What a Minibinder Needs Against a Cupin Domain-Containing Protein

The target is a cupin domain-containing protein from Alphaproteobacteria. Cupins are a large protein family named for their barrel-like fold of β-strands. The binder is a helical minibinder of 93 residues.

Target sequence: MSDMERRSAFALGLAAVAFATPRAAEAQADNQGREIGPGVRQVDLGERESVLPAYKRLRMRDVVIQPGAATPDRAKMNDMLCHMTEGELAVRQNDNHFTVRKGDVWACAKGNTTEGTKNNGGTVAVMRIIDLLPG

Starting design: SLEKLKEAYAGENEEEIKALLEEIADQVVEKMIELILAFKAEDQDKYEEVEEEIQSELVAIFKELDLKKPSAAYQFVWNTAEKRAEEALKALQ

The predicted pose of the binder on its target:
């Protein structure tokens, strides 16, 4: 698998961005990305210009959360689509509490969503996020 | 103050632990002010730049502390810094 083939896939537009994540396996490795909190690591997966009129850029990242770790409750700077690719998380979104598992999708709204998550499970959880950026 | 925080956790002295975590929060209040201003200005690039700086500084501190339940302490530090930054901004108005 060549780096050129993976980087060329990023030129395919929005659908390719949503499905072209050639570094997903690397996103789950302990030594990839940057730690953004105790037991929480972020891996940047790419960015593209958007054809959606409301957004100038689309960006994908994985948030990798070790067992027992949590992300703090924070208001969001941009709209986000979130997808669980591994494990499960307890989500606190405003006053709603729900659990997300592999395959589940949910969203955060710019300025109106305060969200934190916690991995109450025994295995690594991966939350894949598509940032919708107005530019 | 690292040794003091570890001793406070061992003694389960909630007030001493809180005070030491507030000292950690103070170390990032100026950057938290920048973060709040970038948020209000809708300056995405500046917001993310400052966010990464705050995260990097706090993560480094928390690695040295090696706490048993670091995520709750991290959230407290973040929230405290944010609150103090908001208070400082209000004092300028």

Everything here, the structures as well as the verdicts on each mutation, was computed; nothing was measured in a laboratory, so real binding remains unknown.

The starting design sat on the target mainly through its helices 2, 3 and 4. The target surface beneath it was rich in positive charge, and the binder met it with acids: E42 paired with target K110, E48 with target R59, E51 with target R74, and E52 with target R34. One pair ran the other way, binder K63 with target E35. Between these charges lay less polar patches. Binder F39, Q44 and Y47 rested against target M77, while F62, P70 and Y74 lined target P38. Y74 also made a hydrogen bond to the backbone of target I36, and Q55 made one to the side chain of target R34.

Each design below changed one or two binder residues in the incumbent, the best design so far. A design became the new incumbent only if the calculation favored it over the old one.

1. The first design combined I to M at position 33 with Q to E at position 75. The pair was predicted to bind better than the starting design, and it became the incumbent. Position 33, in helix 2, had no steady target contact before or after. Position 75, in helix 4, was more informative: Q75 had rested on target P72, and E75 kept that contact while adding a salt bridge with target R92. A negative charge probably suits this spot because R92 is positive. Elsewhere, F39 gained a contact with target K76, and S71 lost its hydrogen bond to the backbone of target A70. Because the two mutations came together, the gain cannot be assigned to either one.

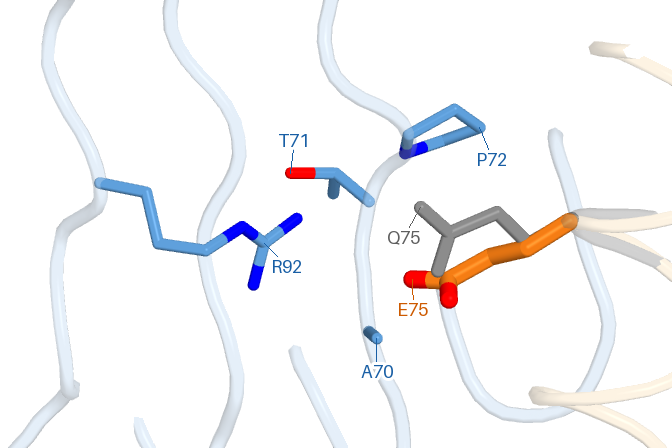
Close-up of Q to E at position 75, with the old side chain in gray, the new one in orange and target residues A70, T71, P72 and R92 in blue; the old binder is laid onto the new pose. Throughout, dashed lines are the polar contacts of just the one model drawn; some don't hold up in repeat predictions, and the text doesn't count them.

2. The next design carried A to D at position 38, in helix 2. It was strongly disfavored by the calculation, and the incumbent stayed. A38 had only grazed target M77. The model did not settle on a reliable placement for D38, so its new contacts cannot be read. One plausible reason for the loss is that a charged side chain gains little beside a largely nonpolar methionine.

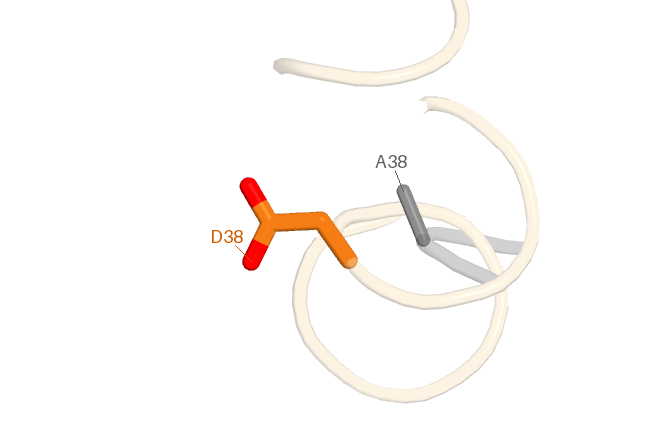
Close-up of A to D at position 38, with the variant laid onto the earlier design's pose; no target residue is close enough to be drawn.

3. Here the mutation was Y to Q at position 47, in helix 3. Computed binding went down by a large margin, leaving the incumbent in place. Y47 had made a hydrogen bond to target R74 while lying against target M77. Q47 still touched M77 but lost the bond to R74, and F39 lost its contact with target K76. Glutamine is polar but has no aromatic ring, so it probably replaced only part of what tyrosine offered.

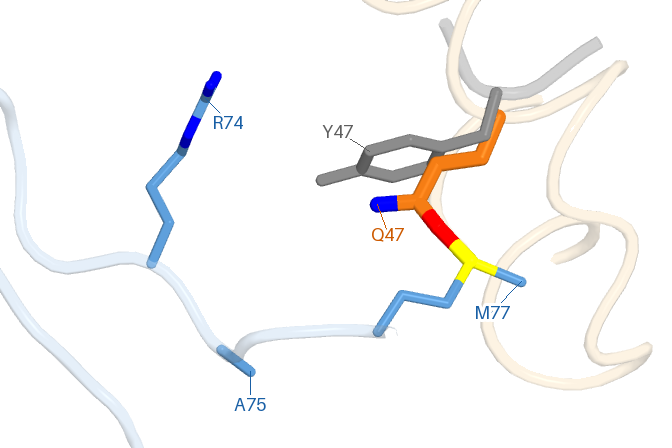
Close-up of Y to Q at position 47, with target residues R74, A75 and M77.

4. The same position then received a nonpolar residue, Y to I at position 47. This too was predicted to bind far worse than the incumbent, which was kept. I47 held no steady target contact, so both the hydrogen bond to R74 and the contact with M77 were gone. The pose shifted as well: F39 lost target A75 and K76, and Q44 lost its hydrogen bond to target N78. Isoleucine has neither tyrosine's ring nor its polar group, which may be why the neighborhood loosened.

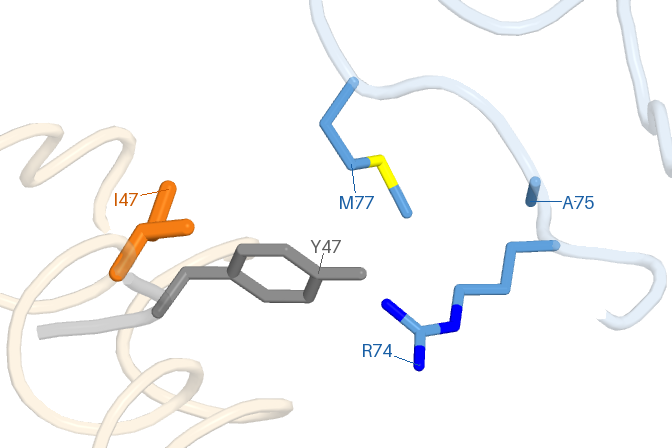
Close-up of Y to I at position 47, with target residues R74, A75 and M77.

5. This design joined E to F at position 52, in helix 3, with Y to Q at position 74, in helix 4. Together they were predicted to destabilize the complex severely, and the incumbent was retained. F52 still lay against target R34 but, being uncharged, could not keep the salt bridge E52 had made there. Q74 preserved the hydrogen bond to the backbone of target I36 and the contact with P38, yet lost G37 and P72. F62 also came away from P38, while S71 regained its hydrogen bond to the backbone of A70. Both sites lost something, so the blame cannot be divided.

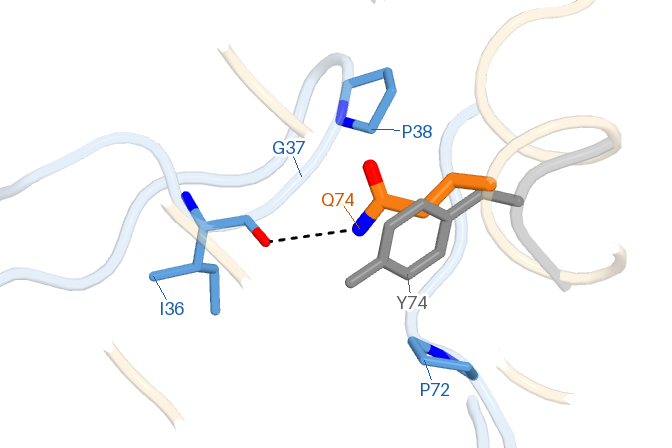
Close-up of Y to Q at position 74, with target residues I36, G37, P38 and P72.

6. L to F at position 2 was paired with P to S at position 70. The calculation found almost no difference from the incumbent, which therefore stayed. Position 2, in helix 1, had no steady target contact in either form. At the start of helix 4, S70 still rested on target P38, as P70 had. Around them the contacts were reshuffled: L67 gained target P38 and A69, and Q44 gained M77, while Y47 lost its hydrogen bond to R74, E51 lost its packing against R74, and V59 lost I36. These gains and losses may roughly cancel.

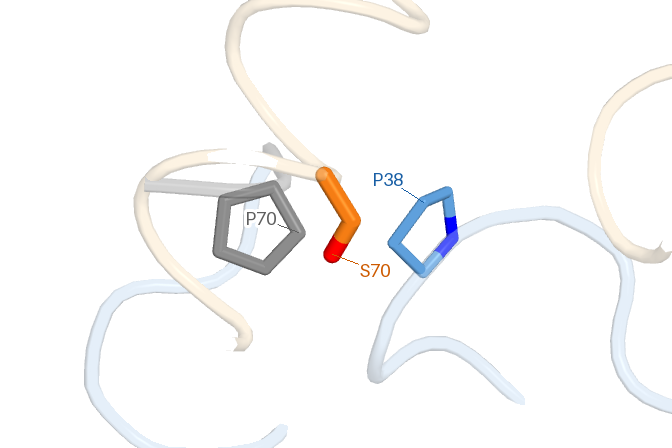
Close-up of P to S at position 70, with target residue P38.

7. A single mutation followed, E to S at position 64, near the end of helix 3. It was computed to be neutral, and the incumbent did not change. Neither E64 nor S64 held a steady target contact; the only shift noted was a new contact between Q44 and target M77. With so little altered at the interface, a near-even result is unsurprising.

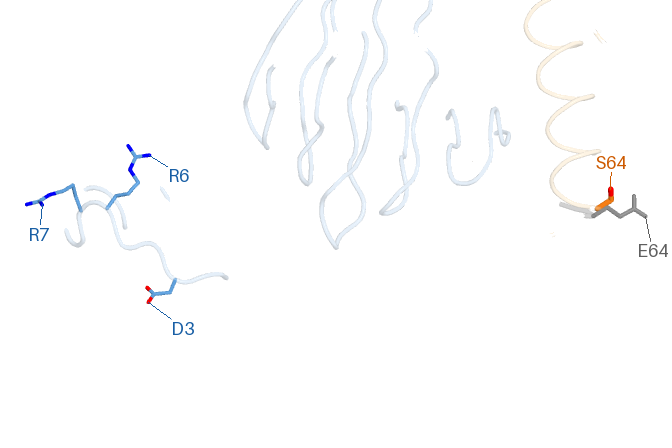
Close-up of E to S at position 64, with target residues D3, R6 and R7.

8. Two neighbors changed at once: K to S at position 63 and E to G at position 64. The calculation disfavored the pair, and the incumbent stood. K63 had formed a salt bridge with target E35, whereas S63 had no steady contact; serine carries no charge to pair with the glutamate. Position 64 again touched nothing steadily, and S71 regained its hydrogen bond to the backbone of A70. The lost charge pair is the likelier explanation, but glycine at 64 was not tried alone and may have contributed.

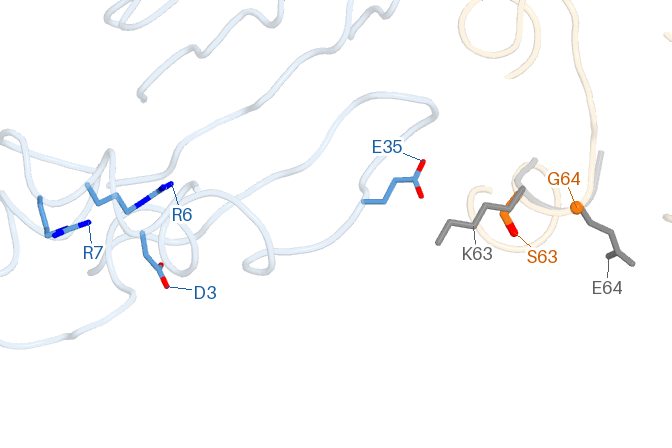
Close-up of K to S at position 63 and E to G at position 64, with target residues D3, R6, R7 and E35.

9. This design brought together E to L at position 42, in the loop before helix 3, and Y to E at position 74. It was predicted to bind far worse, so the incumbent remained. E42 had rested on target K110 and formed a salt bridge with it; Y74 had touched G37, P38 and P72 and bonded to the backbone of I36. Neither new side chain was placed reliably. Leucine cannot pair with a lysine's charge, which probably accounts for part of the loss, but the share due to E74 is unknown.

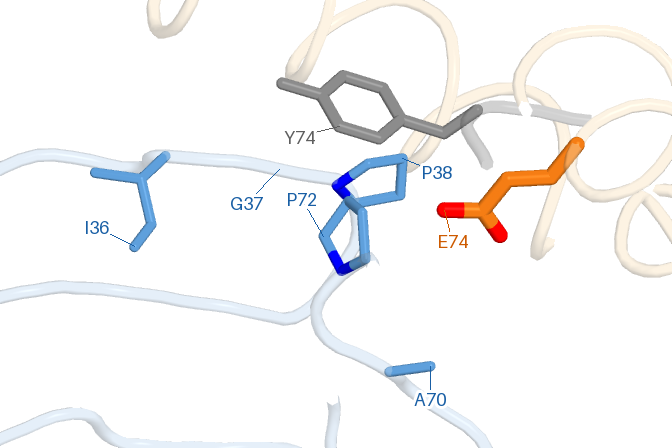
Close-up of Y to E at position 74, with the variant laid onto the earlier design's pose and target residues I36, G37, P38, A70 and P72.

10. The mutation here was I to L at position 24, in helix 2. It was favored by the calculation and became the new incumbent. Neither I24 nor L24 held a steady target contact, and no other contact was seen to change. The contacts therefore do not explain the improvement.

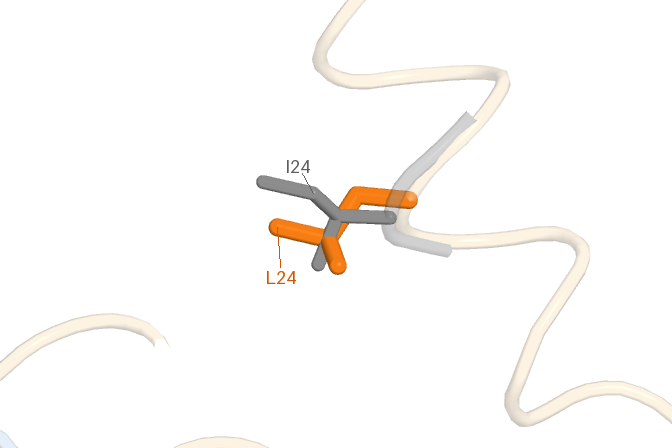
Close-up of I to L at position 24; no target residue is close enough to be drawn.

11. On this new background, E to Q at position 52 was combined with E to R at position 82, in helix 4. Computed binding fell steeply, and the incumbent was kept. E52 had its salt bridge with target R34, while E82 had only brushed target D73. Neither replacement was placed with confidence. Glutamine is close to glutamate in size but neutral, so losing the charge opposite R34 is a reasonable suspect, though R82 cannot be cleared.

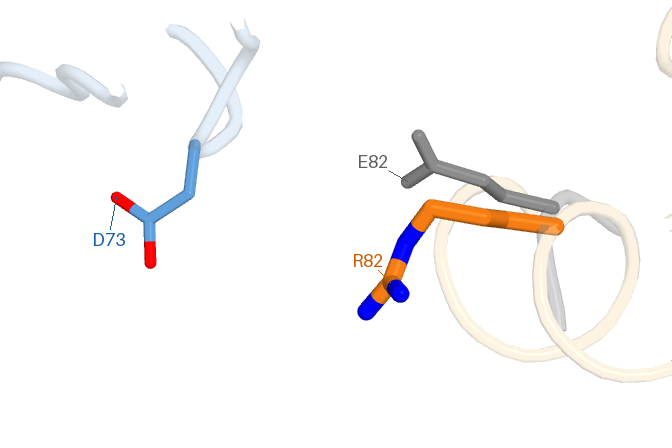
Close-up of E to R at position 82, with the variant laid onto the earlier design's pose and target residue D73.

12. Position 63 was altered alone this time, K to P. The result was unfavorable, and the incumbent held. P63 had no steady target contact, so the salt bridge with E35 was lost, as it had been with serine. F39 also lost K76 and W78 lost P72, while Q44 gained a contact with N78. Proline, like serine, has no positive charge to offer E35, which fits the weaker prediction.

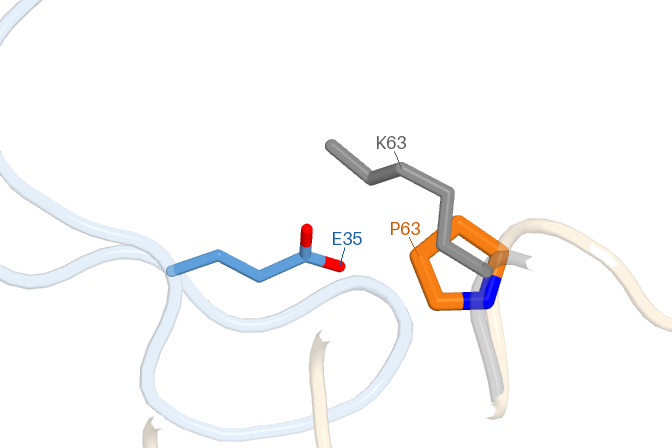
Close-up of K to P at position 63, with target residue E35.

13. Q to P at position 55 and K to N at position 63, both in helix 3, were introduced together. The complex was predicted to be much less stable, and the incumbent stayed. Q55 had made a hydrogen bond to target R34 and lain against target I36; K63 had its salt bridge with E35. Neither new residue was placed reliably. Proline commonly disrupts the middle of a helix, which may have added to the loss of charge at 63, but the two effects cannot be separated.

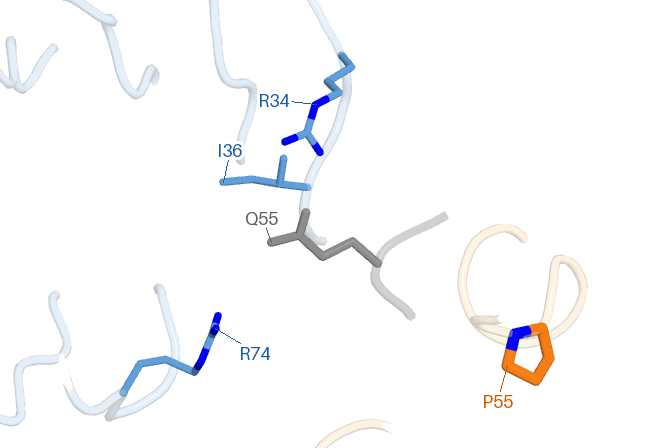
Close-up of Q to P at position 55, with the variant laid onto the earlier design's pose and target residues R34, I36 and R74.

14. E to S at position 64 returned, now in the background carrying L24. This time it was disfavored, and the incumbent was unchanged. Position 64 still had no steady target contact, but Y74 and W78 both lost their contacts with target P72. Why a mutation that was neutral earlier should cost something here is not clear from the contacts.

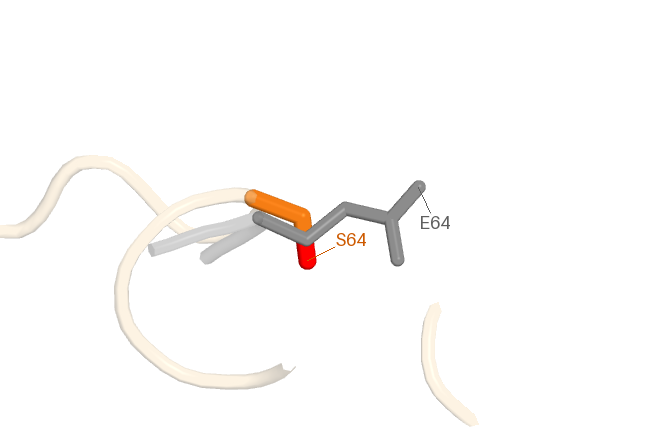
Close-up of E to S at position 64; no target residue is close enough to be drawn.

15. E to V at position 42 was made on its own. It was predicted to bind far worse than the incumbent, which stayed. E42 had paired with target K110, and V42 was not placed reliably. Valine is nonpolar and uncharged, so it probably leaves the lysine without a partner.

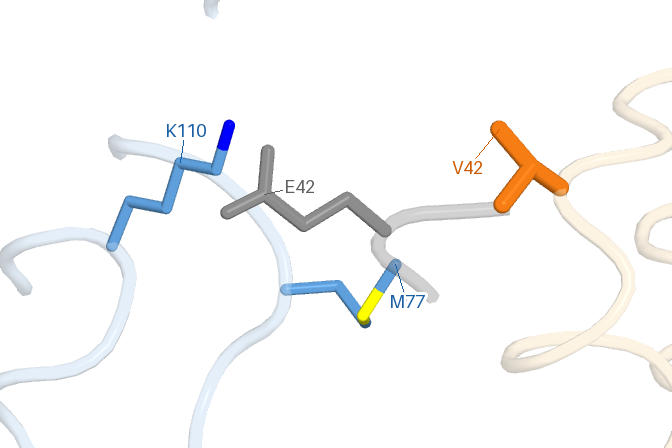
Close-up of E to V at position 42, with the variant laid onto the earlier design's pose and target residues M77 and K110.

16. E to F at position 42 came with D to M at position 43, the next residue in the loop. The pair was computed to be highly unfavorable, and the incumbent was retained. E42 had its salt bridge with K110, while D43 had barely reached target M77; neither replacement had a dependable placement. Phenylalanine is larger than valine but equally uncharged, so bulk did not appear to make up for the missing acid. Any part played by M43 remains open.

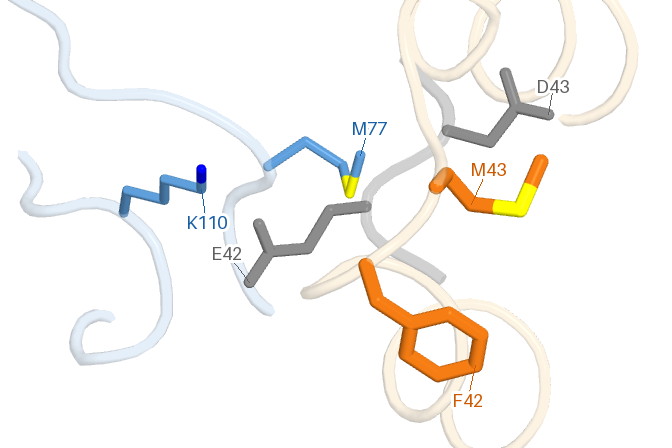
Close-up of E to F at position 42 and D to M at position 43, with the variant laid onto the earlier design's pose and target residues M77 and K110.

The best design overall was the incumbent from design 10, which differs from the starting design by L24, M33 and E75. It is predicted to bind better than the start, and its modelled interface is confident.

Final design: SLEKLKEAYAGENEEEIKALLEELADQVVEKMMELILAFKAEDQDKYEEVEEEIQSELVAIFKELDLKKPSAAYEFVWNTAEKRAEEALKALQ

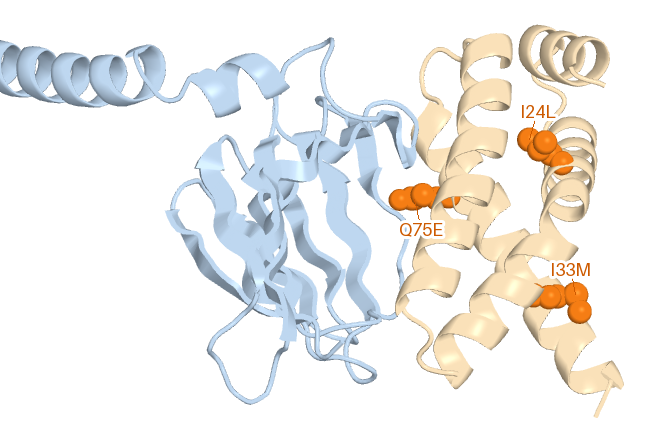
The whole final complex, with the target in pale blue, the binder in pale orange and the side chains that differ from the start as orange spheres.

What this target wants, according to the predictions, is a binder whose charges oppose its own. The clearest case is position 42, which favors an acid facing target K110: valine alone was heavily disfavored, and leucine and phenylalanine fared no better in pairs. Position 52 likely wants an acid for R34, although both of its replacements came with a second mutation. Glutamate at position 75, facing R92, is supported but shares its credit with M33. Position 63 favors a positive side chain for E35; proline alone was worse, and serine and asparagine also lost in pairs.

Position 47 favors tyrosine, which combines an aromatic ring against M77 with a hydrogen bond to R74. That bond is unlikely to be the whole story, since design 6 lost it at no predicted cost. Tyrosine at position 74 spans G37, P38 and P72, and its replacements failed only in company, so its importance is probable rather than shown. The same caution applies to glutamine at position 55. Position 70 appears to accept serine as well as proline against P38.

The predictions advise against an acid at position 38 near M77, nonpolar residues opposite K110, and uncharged ones opposite E35. Positions off the interface still deserve attention: leucine at 24 helped without touching the target, and serine at 64 went from neutral to unfavorable when the background changed. The remaining contacts, including F39, E48, E51, V59, F62 and W78, were never mutated, so their value is inferred from the modelled pose alone.